Student: The target is a Dabb family protein with this sequence: MMITHVVFFKMKSEALGKTGNENAQELAEKFQKISEKIPGVISTETGHNYNREERFYDMCLNQKFESKEALEKYLVHPLHLKVREFVFQVIDHRIVVDYEFH
The starting binder is this nanobody: EVQLVESGGGLVQAGESLRLSCAASGSLSRFDEVGWYRQPPGKQREGVAAIDRYGNTIYAESVKGRFAISKANAKNTVYLQMNSLRPEDTAVYYCKVEGRNYHYWGQGTQVTVSS

Predicted complex (target, then binder):
């Protein structure tokens, strides 16, 4: 069973001396970069919301994994933990949906 | 459905230590992550430290080497040891538990560091 991992981010308006849009762009690049290096990641797509009203989320991360085990190893991988450290400083909140597919 | 109660805040002098506790009304082992956040006066809430269910920790750069997060699952409690406190650490400190699709915040505890 493969896994789809979907995350929506609401960015802080400013953090680390950058705007929310600047940090969202950097975050997307960080996820793409580590996805190339971590085994078990099938694909990584990022999207920036073209609707910029306050009530909308700012960025989407959509990743596919070979298995639940692959996702679990990704979440604790040193490269992912470093990206999580950035997330911790630049987002307001996130929501996550994980589901199985064939 | 989980209530979080922070304690251990107060007024201290720069260089002193405090230990914050966050007692949960339910099992902490069910959550993906437990963490501490703070809101300095006039600023947005910012992450301080977090610990996942595997024991991996993350810290904001400004507190690395001074603060330590831990949890005692048997007591449903997460701790923040704060050493070498500075005036810029003054904030309301909140604990937070995170699941996949939900999170719960505590009510907060005030920490004030005078010079």
């Amino acid at each position: 069973m493969m896994i789809t991992h979907v995350v929506f981010f609401k960015m802080k308006s400013e953090a680390l001396g950058k705007t929310g849009n600047e940090n969202a762009q950097e975050l997307a690049e960080k996820f793409q970069k580590i996805s190339e290096k971590i085994p078990g990641v099938i694909s990584t797509e990022t999207g920036h919301n073209y609707n910029r009203e306050e009530r909308f989320y700012d960025m989407c991360l959509n990743q596919k994994f070979e298995s639940k085990e692959a996702l679990e190893k990704y979440l604790v991988h040193p490269l992912h933990l470093k990206v999580r450290e950035f997330v911790f400083q630049v987002i307001d909140h996130r929501i996550v949906v994980d589901y199985e597919f064939h | 459905e989980v209530q979080l109660v922070e304690s251990g805040g107060g007024l201290v002098q720069a260089g002193e230590s405090l230990r914050l506790s966050c007692a949960a009304s339910g099992s902490l082992s069910r959550f993906d992550e437990v963490g501490w956040y703070r809101q300095p006066p006039g600023k947005q809430r910012e992450g301080v430290a977090a610990i996942d269910r595997y024991g991996n920790t993350i810290y904001a750069e400004s507190v690395k080497g001074r603060f330590a997060i831990s949890k005692a699952n048997a007591k449903n409690t997460v701790y923040l040891q704060m050493n070498s406190l500075r005036p810029e650490d003054t904030a309301v400190y909140y604990c937070k538990v995170e699941g996949r699709n939900y999170h719960y915040w505590g009510q907060g505890t005030q920490v004030t560091v005078s010079s």
Where do they meet?

Tutor: The site spans a helical stretch of the target from E72 to Q89, a strand from D92 to D98, and a loop around K12. The binder's CDR2 faces the helical part, and its CDR3 meets the strand. Numbering is sequential along each chain, not an antibody scheme. All structures and binding changes here are computed predictions, not laboratory observations.

Student: What does the first round, A50M/Y59N in CDR2, do?

Tutor: Predicted affinity is about the same, so the starting design stays. M50 rests against target F88 as alanine does, and position 59 gives up only a marginal contact with target E85.

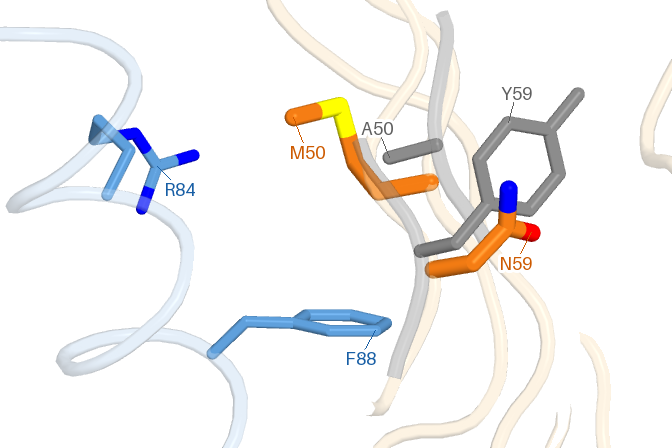
A50M/Y59N with target R84 and F88, showing old side chains in gray, new ones in orange and target residues in blue. In every panel, a dashed line is a polar contact in that particular model; the text goes by what most predictions agree on, which may be fewer bonds.

Student: And R53E/E98M, in CDR2 and CDR3?

Tutor: Predicted affinity rises, and both changes carry forward. Position 53 has no steady target contact either way. M98 trades a salt bridge with target R94 for packing against it, while binder D32 takes up a bridge and G99 gains a backbone hydrogen bond to that arginine. Neither change can be credited alone.

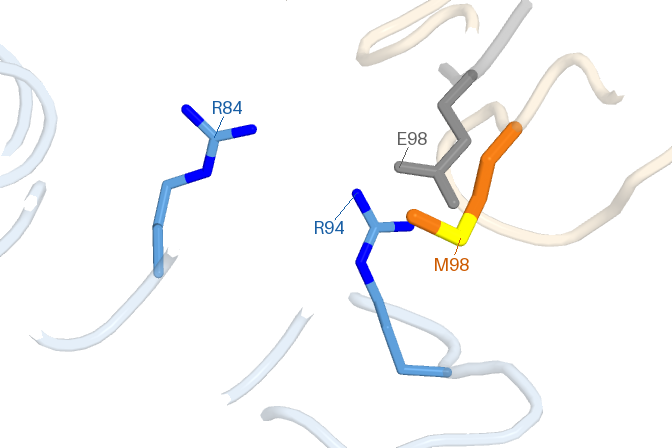
E98M with target R84 and R94.

Student: What about D52L in CDR2?

Tutor: The modelled interaction gets much stronger, and L52 joins the best design so far. Leucine loses aspartate's salt bridge to target R84 but still lies against it, and binder Y54 gains contact with target E72 and L75. A nonpolar side chain may suit the arginine's hydrocarbon stem better.

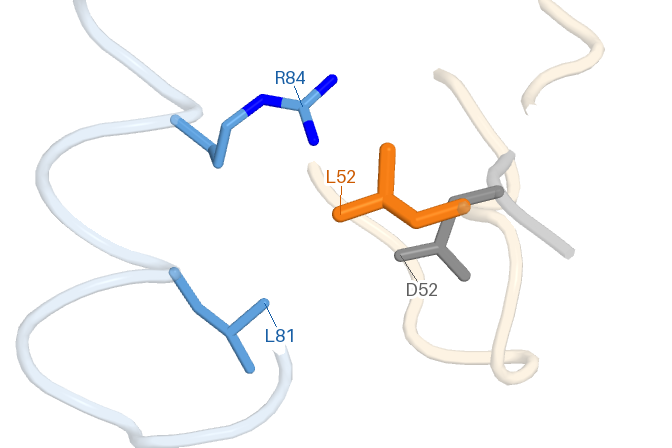
D52L with target L81 and R84.

Student: How does H103Y in CDR3 fare?

Tutor: Predicted affinity hardly moves, so histidine stays. Both rings sit against target H93, and the hydrogen bond tyrosine adds to it brings no evident benefit.

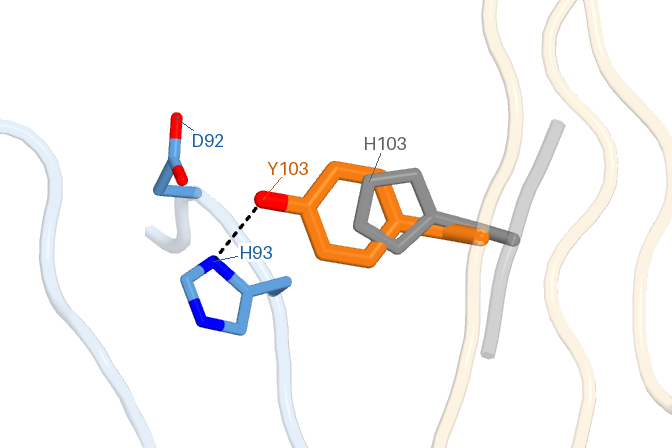
H103Y with target D92 and H93.

Student: And N56F in CDR2?

Tutor: It is predicted to destabilize the complex and is dropped. Phenylalanine keeps the contact with target L81 and adds V76, but binder Y54 loses target E72 and L75. The two rings may compete for space.

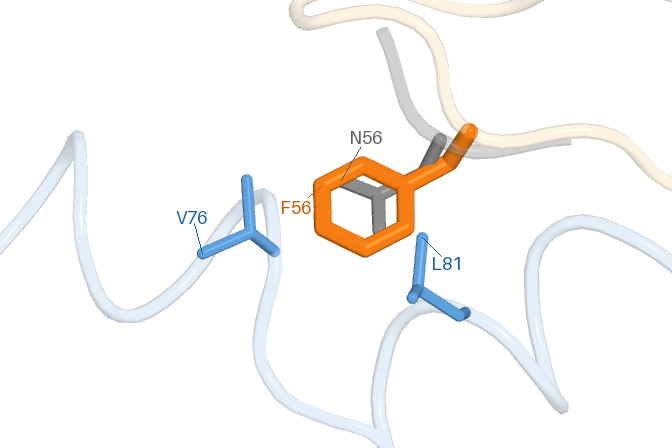
N56F with target V76 and L81.

Student: What does K96H in CDR3 do?

Tutor: The modelled interaction is essentially unchanged, and lysine stays. It only grazes target D92, so histidine, with no steady contact, has little to lose.

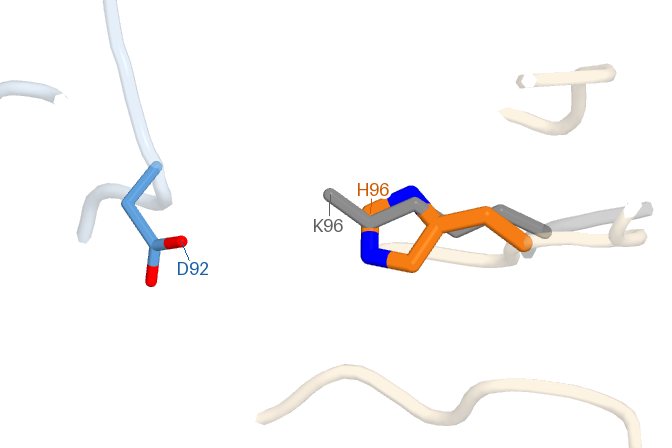
K96H with target D92.

Student: And G99W/R100I, also in CDR3?

Tutor: Predicted affinity falls sharply, so neither is kept. The backbone hydrogen bonds from binder G99 to target R94 and from binder R100 to target V96 disappear, as do R100's packing on V96 and its salt bridge with target D98. Binder N101 and H103 form new hydrogen bonds to the strand, apparently without compensating.

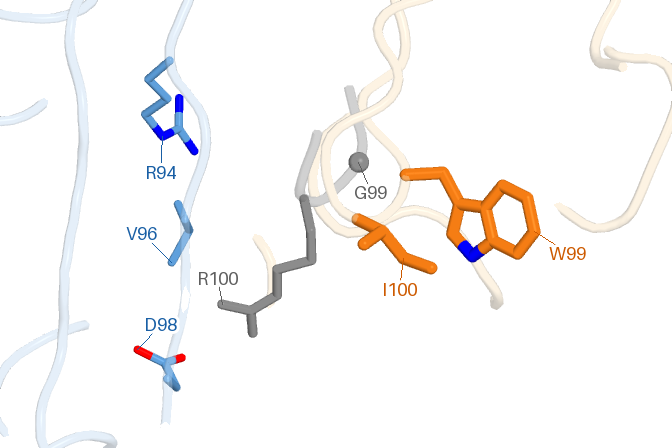
G99W/R100I with target R94, V96 and D98.

Student: What about R100L alone?

Tutor: The modelled interaction gets much weaker, and arginine stays. Leucine merely brushes target R94 and I95, the links to target V96 and D98 go, and binder G99 loses its hydrogen bond. Arginine's reach and charge probably hold the loop against the strand.

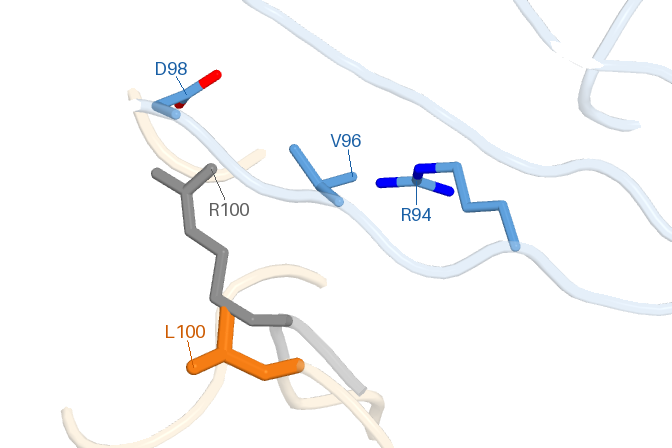
R100L with target R94, V96 and D98.

Student: How does L52Y/G99E, in CDR2 and CDR3, fare?

Tutor: The pair is predicted to destabilize the complex greatly and is discarded. Beforehand, L52 leans on target R84 and G99 bonds to target R94. The variant has no reliable placement, so its contacts are unknown and neither change can be singled out.

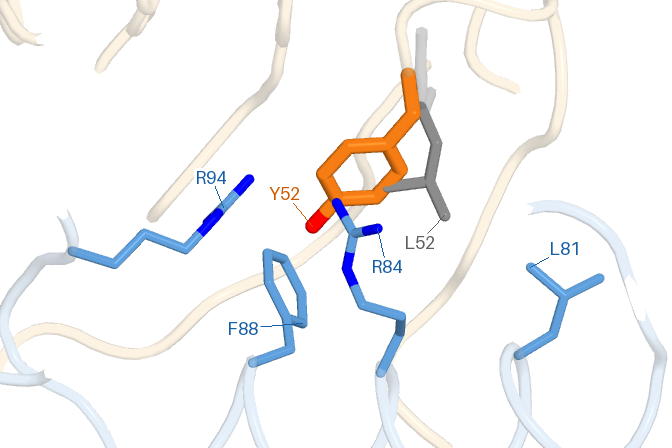
L52Y with target L81, R84, F88 and R94.

Student: And L52K?

Tutor: Predicted affinity falls steeply, so leucine remains. A positive charge where leucine meets target R84 could be repelled, but that is conjecture, since this complex's arrangement is also uncertain.

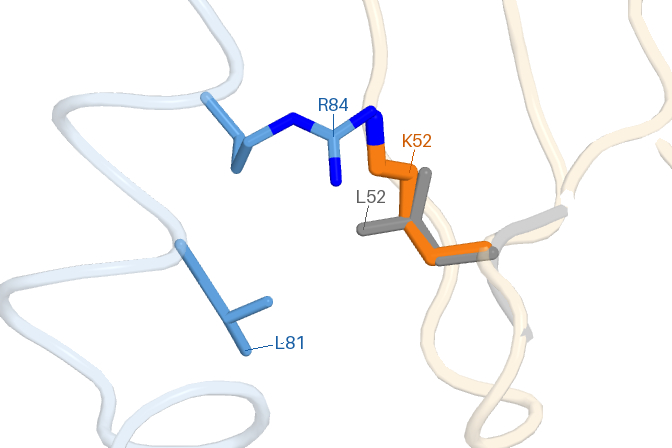
L52K laid onto the earlier design's pose, with target L81 and R84.

Student: What does N101G in CDR3 do?

Tutor: The modelled interaction gets weaker, and asparagine stays. Packing against target I95 dwindles, binder G99 loses its hydrogen bond to target R94, and binder E33 replaces D32 as that arginine's salt bridge partner. Glycine may leave the loop too flexible.

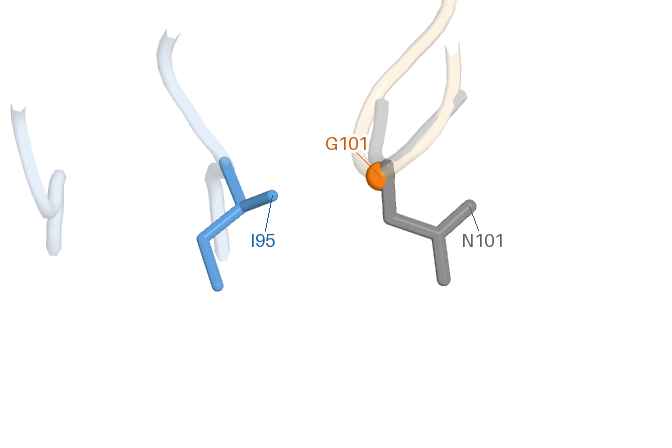
N101G with target I95.

Student: And A50Y in CDR2?

Tutor: Predicted affinity falls a long way, so alanine stays. Tyrosine still meets target F88, while binder R100 loses its packing against target V96. Since methionine is tolerated in the first round, the trouble may be the rigid, broad ring rather than any increase in size.

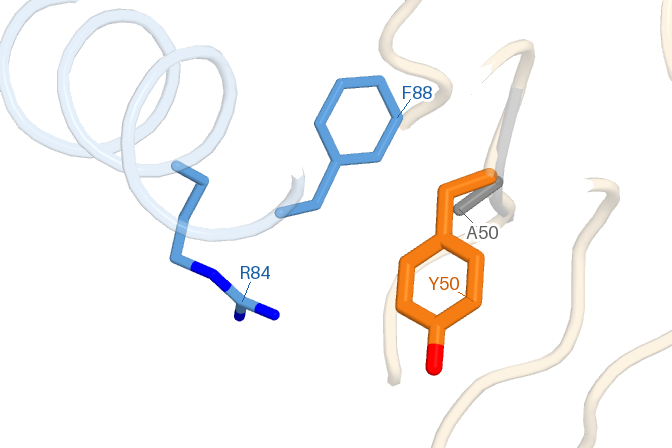
A50Y with target R84 and F88.

Student: What about Y54F/I58F, both in CDR2?

Tutor: They are predicted to destabilize the complex severely and are dropped. F54 keeps target L75 and V76 but loses E72, while F58 adds target R84 to E85 and F88. Binder R45 and G47 lose backbone hydrogen bonds to target K12 and Q89, and binder N56 leaves target L81. The binder may shift, though either change could be responsible.

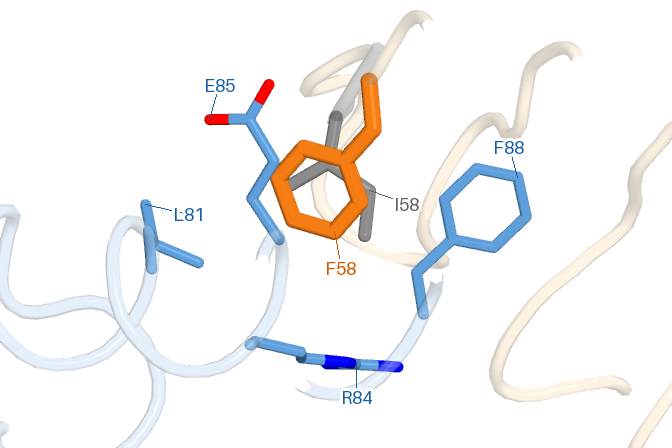
I58F with target L81, R84, E85 and F88.

Student: How does Y102D in CDR3 fare?

Tutor: Predicted affinity rises, making this the best design so far. Neither residue contacts the target steadily. Binder M98 gains packing with target H93 while binder N101 loses it with target I95, which does not clearly explain the gain.

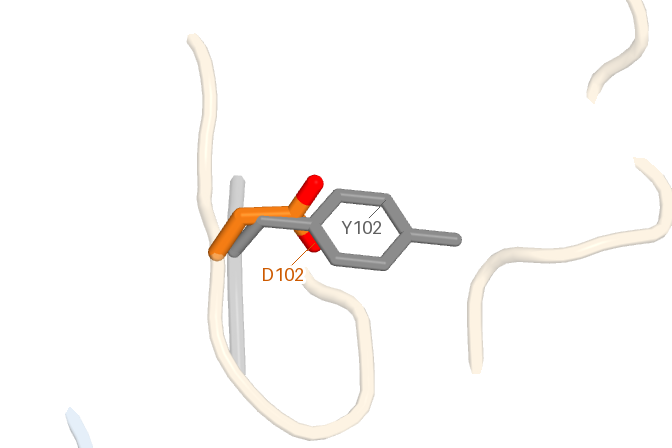
Y102D, with no target residue near enough to draw.

Student: And Y59D in CDR2?

Tutor: Predicted affinity holds roughly level, so tyrosine stays. Either residue only skims target E85. Binder K64 is no longer near the like charge of target K82, to no apparent advantage.

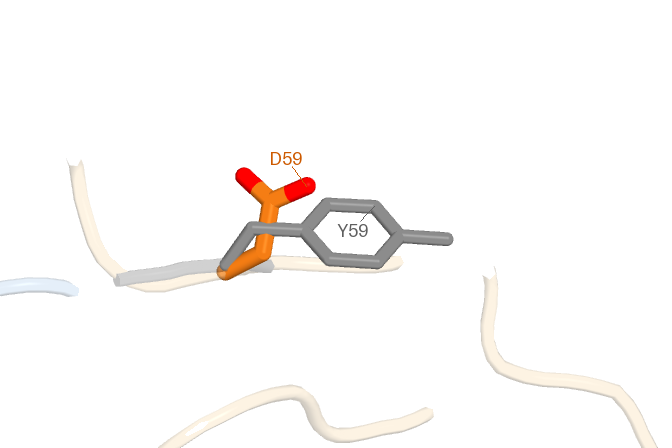
Y59D, with no target residue near enough to draw.

Student: What does Y54N do?

Tutor: The modelled interaction gets far weaker, and tyrosine is retained. Asparagine reaches target V76 but not E72 or L75, and the salt bridges from binder E33 and K64 to target R84 and E85 break. The large ring probably helps seat the binder on the helical surface.

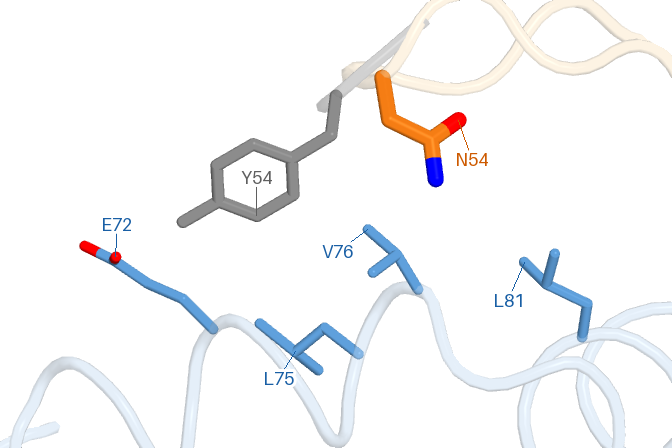
Y54N with target E72, L75, V76 and L81.

Student: Which design is best overall?

Tutor: The one carrying D52L/R53E/E98M/Y102D, with predicted affinity far above the start and a confidently modelled interface. Its sequence is: EVQLVESGGGLVQAGESLRLSCAASGSLSRFDEVGWYRQPPGKQREGVAAILEYGNTIYAESVKGRFAISKANAKNTVYLQMNSLRPEDTAVYYCKVMGRNDHYWGQGTQVTVSS

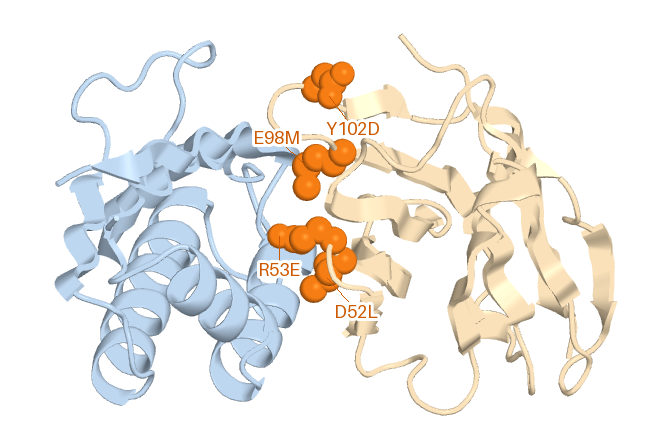
The final complex, with the target pale blue, the binder pale orange and side chains that differ from the start as orange spheres.

Student: So what does this target want from a binder?

Tutor: On the helical side, the predictions favor leucine at binder 52 against target R84, with binder E33 and E53 supplying salt bridges to it. They favor tyrosine at 54 across target E72, L75 and V76, while binder Y37, A50 and I58 surround target F88.

Along the strand, they favor arginine at binder 100, pairing backbones with target V96 and bridging to D98, and asparagine over glycine at 101. Target R94 is met by binder D32, M98 and G99, though their separate contributions are untested.

They disfavor lysine at binder 52, leucine at 100, asparagine at 54, and aromatic rings at 50 or 56. An added contact seems worth little when it displaces those already in place.